The target was a WH1 domain-containing protein from Mesangiospermae.

Target sequence: MPPPPPTNGGKLTPNLAMDAEGTRLLNLTVLQRLDPAVEDILITAAHVTLYDFNIDLNQWSRKDVEGSLFVVKRNTQPRFQFIVMNRRNTDNLVEDLLSDFEYELQPPYLLYRNAAQEVNGIWFYNQQDCDAVANLFGRILNAYARVPPKAKVPSTKRFFSPRLYMGVVLIDLC

Starting minibinder: MKKEMTQAEWAVLFALYDPAFGYLDEYAYNYVVNLLKEMGDEELLRLFTERYKRAKARRRRRRQ

Folding the sequences together gives this model.
């Protein structure tokens, strides 16, 4: 059974599939202007929206970050980052993928804690993109550690309270 | 080195990924091309137009 078509209300972008190298060159050119250390794009997610979680208030809120997400390899430290090219304002999101990066896949969300200890959620408009990015994060972290620490994967500090998924997040998305 | 994106760079990304912009929609394409010309961004202009030509040529060949 083939996967469902891309998201966004049935709007198709067939030219992306037909000329992936041309698309990659356009994206890489822009990314390298922003950061000359960017060497390669490892994965692209066409459309994401970001949320932050205030641990003290136990609340999710939408960040003013929405756009295309790129996981990149760099020729200097940090060797790996992901970047959201923000359509909503001039402040792109840049997150380091260091050895202590924490994430958990909760489709269509990917939850993570950044270097500043902030907890964010990435809403992927395309489920396949969510799965692919999570897989790549795992491969990157495995390269650091060779074996993922067991205690990190099932930790209650991953912020997956049922209240978050049944009430607050759904309200924010609507 | 962090750098702010130009209007032309945003327009290219919008044309690739924003569902309100169809890459092969002539009005959207011409809007981006005119902006790239106005901003003098010859590198992105070349890459953008070459990609459009290849995508359009591939679509025409399939219909034959």
């Amino acid at each position: 059974m083939p996967p469902p078509p891309p998201t966004n209300g049935g709007k198709l972008t067939p030219n992306l599939a037909m000329d992936a190298e041309g698309t990659r060159l356009l994206n890489l050119t822009v990314l390298q202007r922003l950061d000359p250390a960017v060497e390669d794009i490892l994965i692209t997610a066409a459309h994401v929206t970001l949320y932050d979680f205030n641990i003290d208030l136990n609340q999710w809120s939408r960040k003013d970050v929405e756009g295309s997400l790129f996981v990149v390899k760099r020729n200097t430290q940090p060797r790996f980052q992901f970047i959201v090219m923000n359509r909503r304002n001039t402040d792109n999101l840049v997150e380091d993928l260091l050895s202590d990066f924490e994430y958990e896949l909760q489709p269509p969300y990917l939850l993570y804690r950044n270097a500043a200890q902030e907890v964010n959620g990435i809403w992927f408009y395309n489920q396949q993109d969510c799965d692919a990015v999570a897989n790549l994060f795992g491969r990157i972290l495995n390269a650091y550690a060779r074996v993922p620490p067991k205690a990190k994967v099932p930790s209650t500090k991953r912020f997956f309270s049922p209240r978050l998924y049944m009430g607050v997040v759904l309200i924010d998305l609507c | 080195m962090k750098k702010e994106m130009t209007q032309a760079e945003w327009a290219v990304l919008f044309a690739l990924y924003d569902p309100a912009f169809g890459y092969l929609d002539e009005y959207a394409y011409n809007y981006v091309v005119n902006l790239l010309k106005e901003m003098g961004d010859e590198e992105l202009l070349r890459l953008f137009t070459e990609r459009y030509k290849r995508a359009k040529a591939r679509r025409r060949r399939r219909r034959q």

All structures and binding outcomes here are computed predictions, and none was tested by experiment.

## Mutant 1

With F21A/L47Q/R58M in the binder, predicted binding was reduced. The mutant could not be placed confidently on the target. Binder L47 had rested against target L26 and T29, and R58 had hydrogen-bonded to the backbone of target M18, while F21 had no steady contact. Any of the mutations could have been responsible. The starting design remained the running best.

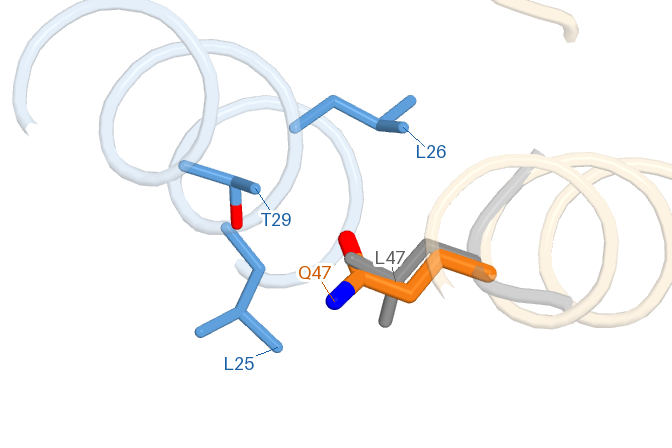
L47Q overlaid on the earlier pose near target L25, L26 and T29, with the old side chain gray, the new one orange and target residues blue. In every panel, a dashed line is a polar contact in that particular model; the text follows the consensus of the predictions, so the two can differ.

## Mutant 2

K3I/F14Y/D41P had a negative predicted effect and gave no reliable pose. Binder K3 had only grazed the target, and F14 had lain against target R87. D41 had formed a salt bridge with target R33, which proline cannot do, so that loss may have contributed.

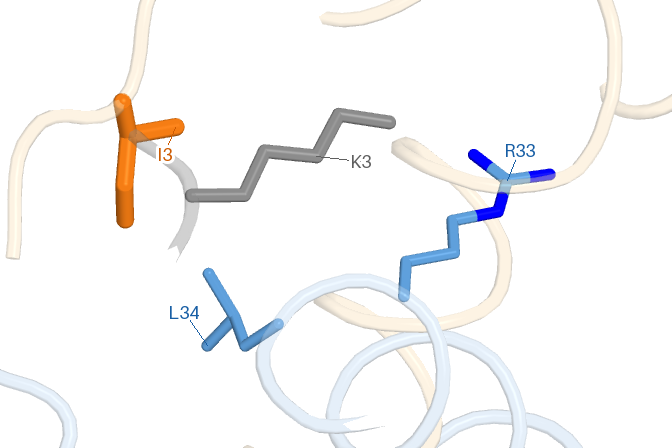
K3I overlaid on the earlier pose, beside target R33 and L34.

## Mutant 3

For W10F/Y23E, predicted binding was reduced, and the placement became uncertain. Binder W10 had covered target M85 and N86, and Y23 had touched target N15. Both positions received smaller side chains, perhaps leaving too little surface against the target.

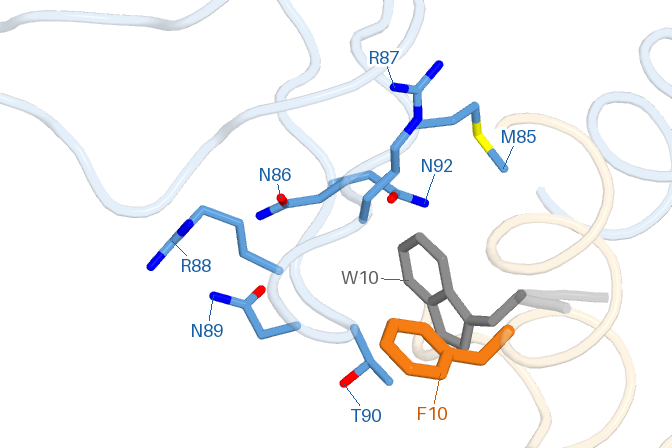
W10F and the target stretch around M85, N86 and R87.

## Mutant 4

The predicted effect of E43H/R51F was negative, with no dependable complex. Binder E43 had paired with target R33, and R51 had hydrogen-bonded to target T23 and the N15 backbone. Histidine lacks the negative charge, and a rigid phenyl ring cannot supply those hydrogen bonds.

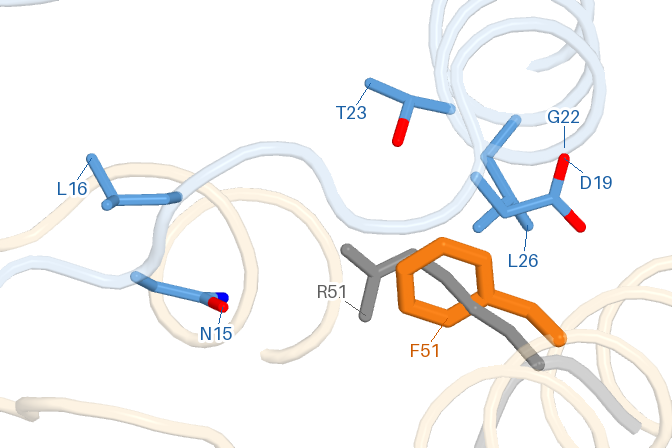
R51F among target N15, L16, D19, G22, T23 and L26.

## Mutant 5

L44V/R58K reduced predicted binding and left the pose unresolved, although both mutations were conservative. Binder L44 had sat against target T29, V30 and R33, and R58 against target M18 and D19. The shorter replacements may have reached these partners less well.

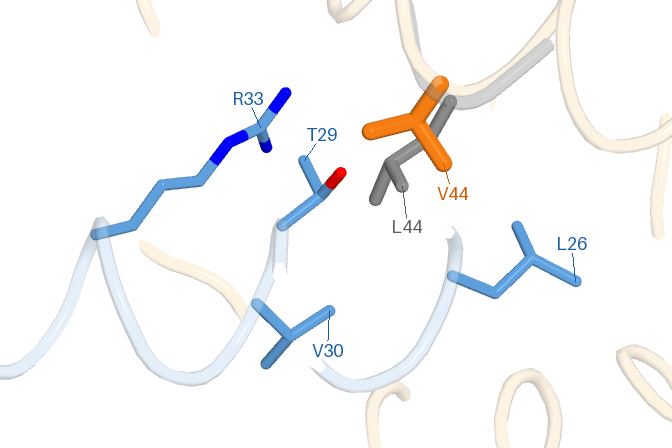
L44V overlaid on the earlier pose, near target L26, T29, V30 and R33.

## Mutant 6

L24S/R59Q left predicted binding essentially unchanged. Binder position 24 lost its contact with target N15, and position 59 still only brushed target P14 and M18. The pose shifted, bringing binder L47 against target L25. Neither original side chain seemed essential at this stage, and the starting design was retained.

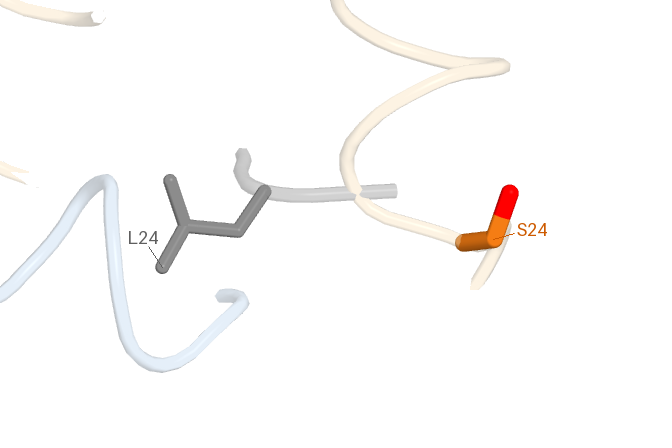
L24S, with the old binder overlaid on the new pose and no target residue near enough to draw.

## Mutant 7

With K3R/R51T/A55V, predicted binding was greatly improved. Binder T51 gave up the arginine's hydrogen bonds but lay against target L16, D19, G22 and L26. V55 fitted against target P14, N15, L16, M18 and D19, where alanine had hardly made contact, and R3 settled on target L34.

The pose shifted. Binder M1 reached target L34 and I83, and L24 formed a backbone hydrogen bond with target P14, while F14 left target R87. Compact side chains at 51 and 55 plausibly let the binder's third helix seat better, though no mutation was isolated. This mutant became the running best.

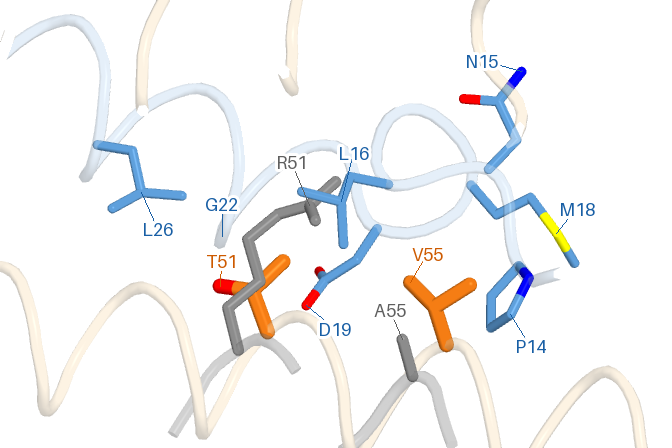
R51T and A55V facing target P14, N15, L16, M18, D19, G22 and L26.

## Mutant 8

K2M/F21A had a negative predicted effect. Binder M2 gained contacts with target L34, D35, I83 and V94, but M1 lost its hold on L34 and I83, and A21 no longer reached target P5. One methionine seemed largely to displace the other, so the new contacts may have added little.

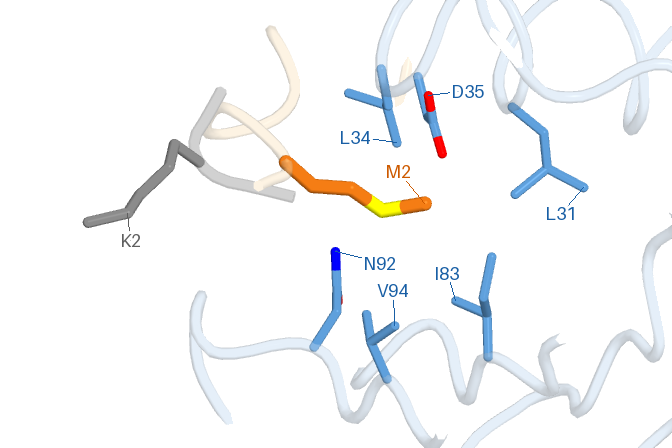
K2M near target L34, D35, I83 and V94.

## Mutant 9

For E4K/L16I/L47Q, predicted binding was reduced. Binder I16 kept the leucine's partners, target L16, T23 and L26. K4 touched target T90, and Q47 added a hydrogen bond to target T29. However, the backbone bond from binder L24 to target P14 disappeared. That loss, or a polar amide beside the nonpolar target L26, may have outweighed the gains.

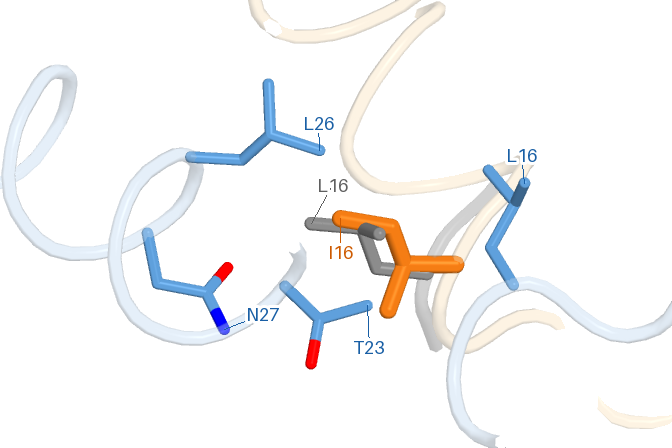
Binder L16I beside target L16, T23, L26 and N27.

## Mutant 10

The predicted effect of W10T/Y23F was negative. Binder W10 had leaned on target R87, whereas the small threonine made no steady contact. Position 23 stayed peripheral. Binder M1 also left target L34 and I83, and the backbone bond to target P14 was lost. Together with mutant 3, this suggested that position 10 benefits from a large ring.

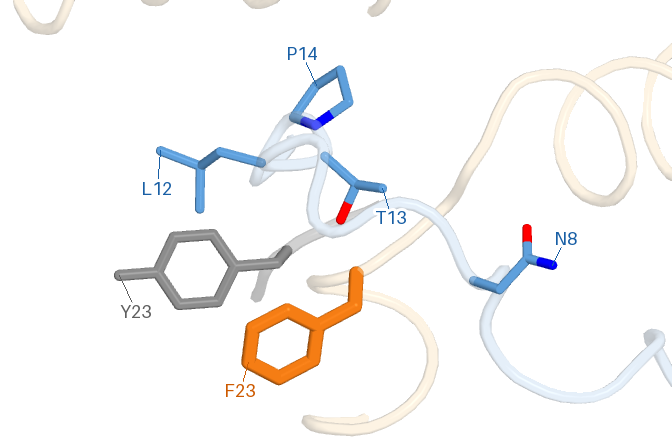
Y23F near target N8, L12, T13 and P14.

## Mutant 11

L13A/N34R/T51V reduced predicted binding. Binder L13 had filled the space by target N27, V30 and M85, whereas alanine only grazed M85. V51 kept target L16 and G22 but lost D19 and L26, despite being close to threonine in size. Binder position 34 had no steady target contact in either form. Poorer packing at 13 or 51 was a plausible cause.

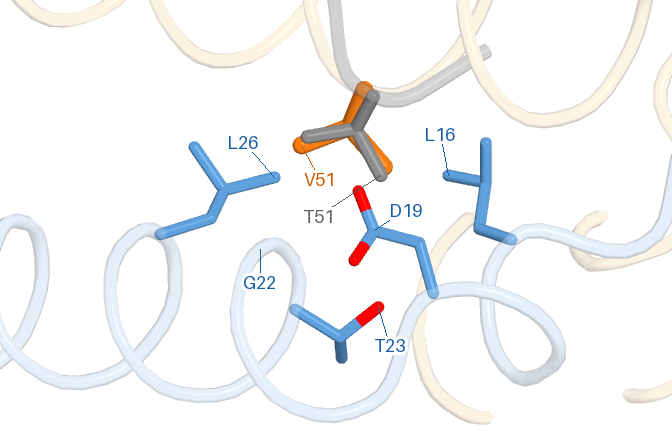
T51V among target L16, D19, G22, T23 and L26.

## Mutant 12

With P19V/F48H/R58L, predicted binding was sharply reduced, and no trustworthy pose emerged. Binder P19 had touched target A46, and F48 had covered target L16 and L26, a greasy surface likely to suit histidine less well. Leucine at 58 could form neither the salt bridge to target D19 nor the hydrogen bond to the M18 backbone. These costs could not be separated.

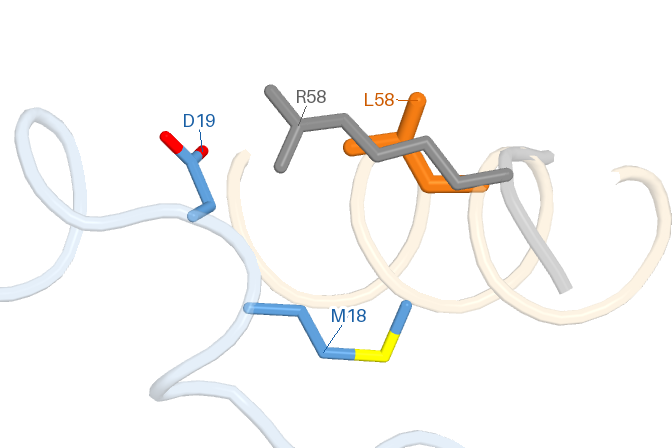
R58L overlaid on the earlier pose, beside target M18 and D19.

## Mutant 13

Y23H/L44I/L47F had a strongly negative predicted effect, and the binder's position became uncertain. Binder Y23 had been marginal, but L44 and L47 had lain along the target helix bearing L26, T29, V30 and R33. Both replacements were hydrophobic, so the problem may have been shape: isoleucine branches nearer the backbone, and phenylalanine is bulkier.

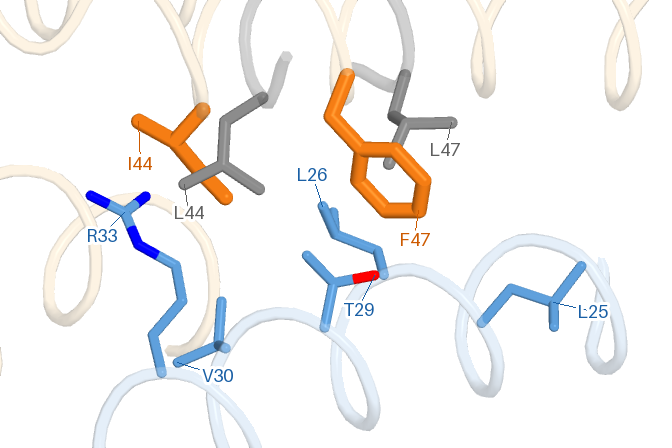
L44I and L47F along target L25, L26, T29, V30 and R33.

## Mutant 14

For F14N/L16I, predicted binding was improved. Binder F14 had no steady contact in the running best, whereas asparagine hydrogen-bonded to target R87. I16 stayed on target T23 and L26 but left target L16. Elsewhere, binder E4 bonded to target T90, Y17 reached A46, and P19 reached H47. A small polar side chain may have suited the R87 loop, although L16I could also have helped. This mutant became the running best.

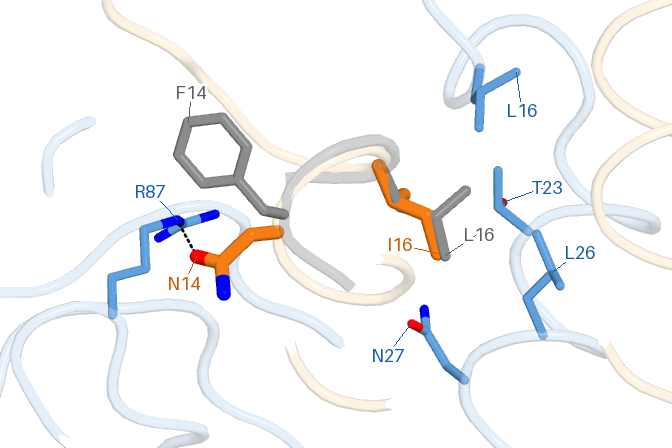
Binder L16I and F14N with target L16, T23, L26, N27 and R87.

## Mutant 15

The predicted effect of E43K/L47Q was negative. Binder K43 touched target T29 in place of the glutamate's salt bridge with R33, and Q47 again hydrogen-bonded to T29. Farther away, the bonds from binder E4 to target T90 and from N14 to target R87 were lost. The new polar contact apparently did not compensate.

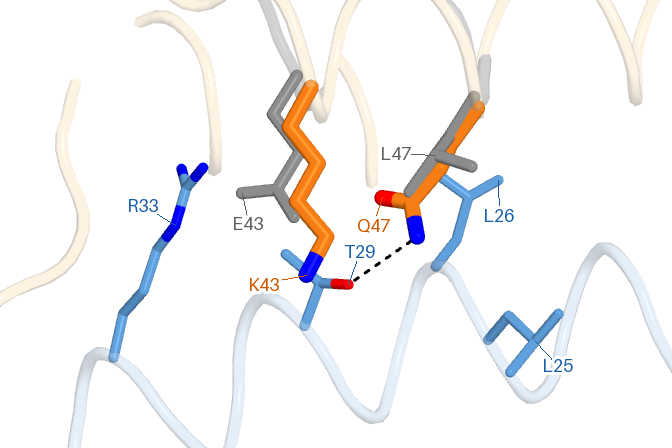
L47Q and E43K near target L25, L26, T29 and R33.

## Mutant 16

I16V/E26M/V55I greatly reduced predicted binding. The shorter binder V16 touched target L16 and T23 but lost L26, and M26 could not keep the salt bridge to target K11. I55 retained the valine's partners and added target N15, while binder Y52 lost target L16. The larger side chain at 55 may have crowded that patch, but the other losses offered equally reasonable explanations.

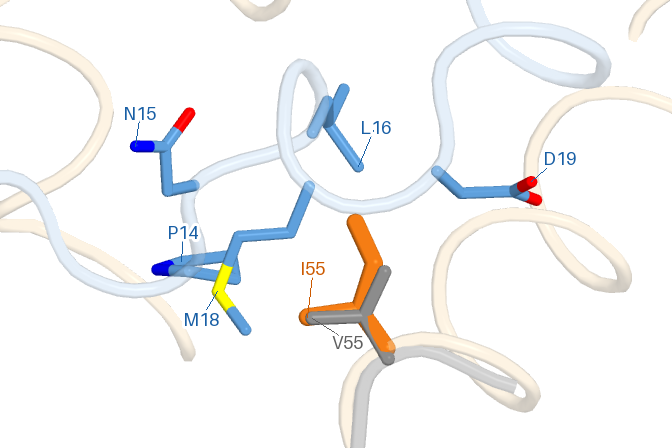
V55I against target P14, N15, L16, M18 and D19.

## Mutant 17

With F21A/E43K/R58M, the predicted effect was positive. Binder M58 lay against target M18 and D19 without the arginine's hydrogen bond or salt bridge. K43 exchanged the pairing with target R33 for contact with T29, and A21 lost target P5. Meanwhile, binder W10 gained target M85 and N86, and Y17 packed against N27.

Better nonpolar packing may have offset the lost polar bonds, but the contacts did not clearly explain the gain. All three mutations had appeared in unsuccessful mutants, so their effects probably depended on context. This mutant became the running best.

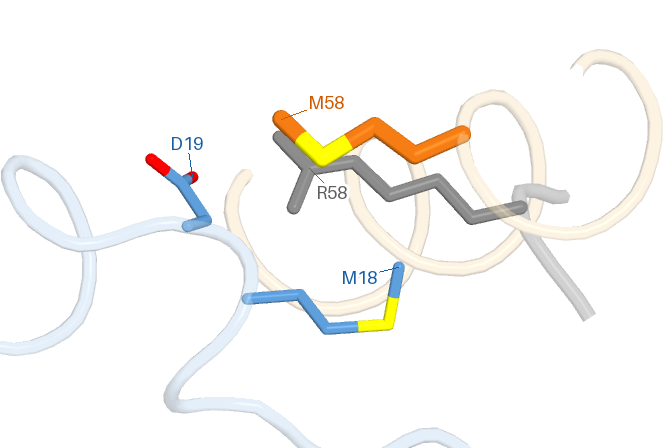
R58M beside target M18 and D19.

## Mutant 18

For K2M/L13A/L47Q, predicted binding was greatly reduced. Binder M2 reached target L34, D35, I83 and V94, A13 still touched M85, and Q47 hydrogen-bonded to T29 and the L25 backbone. Yet the pose shifted, and binder W10 lost target M85 and N86 while M5 lost V30. The added contacts seemed to come at the expense of established packing.

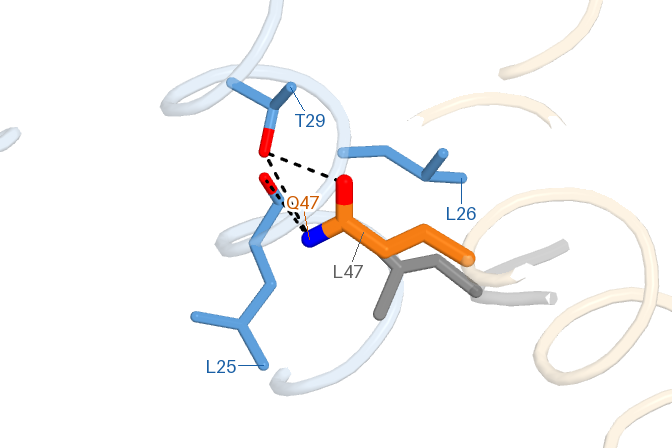
L47Q near target L25, L26 and T29.

## Overall best design

Mutant 17 was the best overall, with a confidently modelled interface and predicted binding far above that of the start. It carried K3R/F14N/L16I/F21A/E43K/R51T/A55V/R58M.

Final sequence: MKREMTQAEWAVLNAIYDPAAGYLDEYAYNYVVNLLKEMGDEKLLRLFTETYKRVKAMRRRRRQ

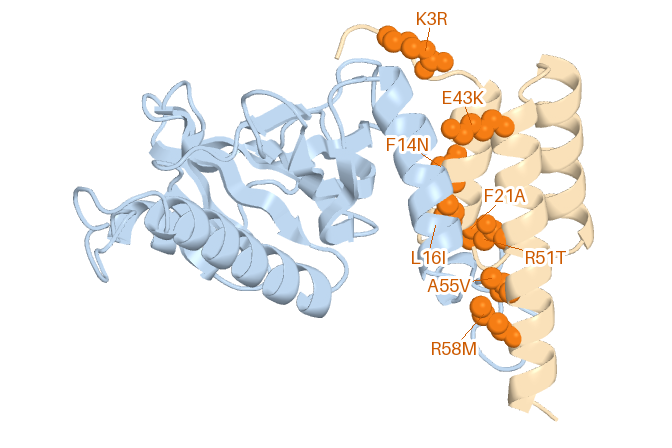
The final complex, with the target pale blue, the binder pale orange and side chains that differ from the start as orange spheres.

## What the target wants

The predictions favored closely fitted nonpolar side chains along the target helix bearing L26 and V30: binder V12, I16, L44, L47 and F48. Against target L16, M18, D19 and G22, they favored compact T51 and V55, with flexible M58 alongside. Binder M1, M5, W10 and L13 supplied larger hydrophobic side chains to the surface spanning target L34, I83 and M85.

Polar anchors completed the modelled interface. Binder Y17 hydrogen-bonded to target N27 while packing against F70, E9 and D41 paired with target R33, and R54 paired with D19. Y17, E9 and R54 were never varied, so their importance was inferred from contacts alone. N14 arrived with a gain, but its bond to target R87 did not persist in the final model.

The predictions disfavored mutants that shrank binder W10 or L13, reshaped L44, made F48 polar or put methionine at position 2. Every mutant containing L47Q fared worse, even when it gained hydrogen bonds. Because mutations always came in groups, these preferences remained inferences, but preserving the fit of the nonpolar surface generally appeared to matter more than adding contacts.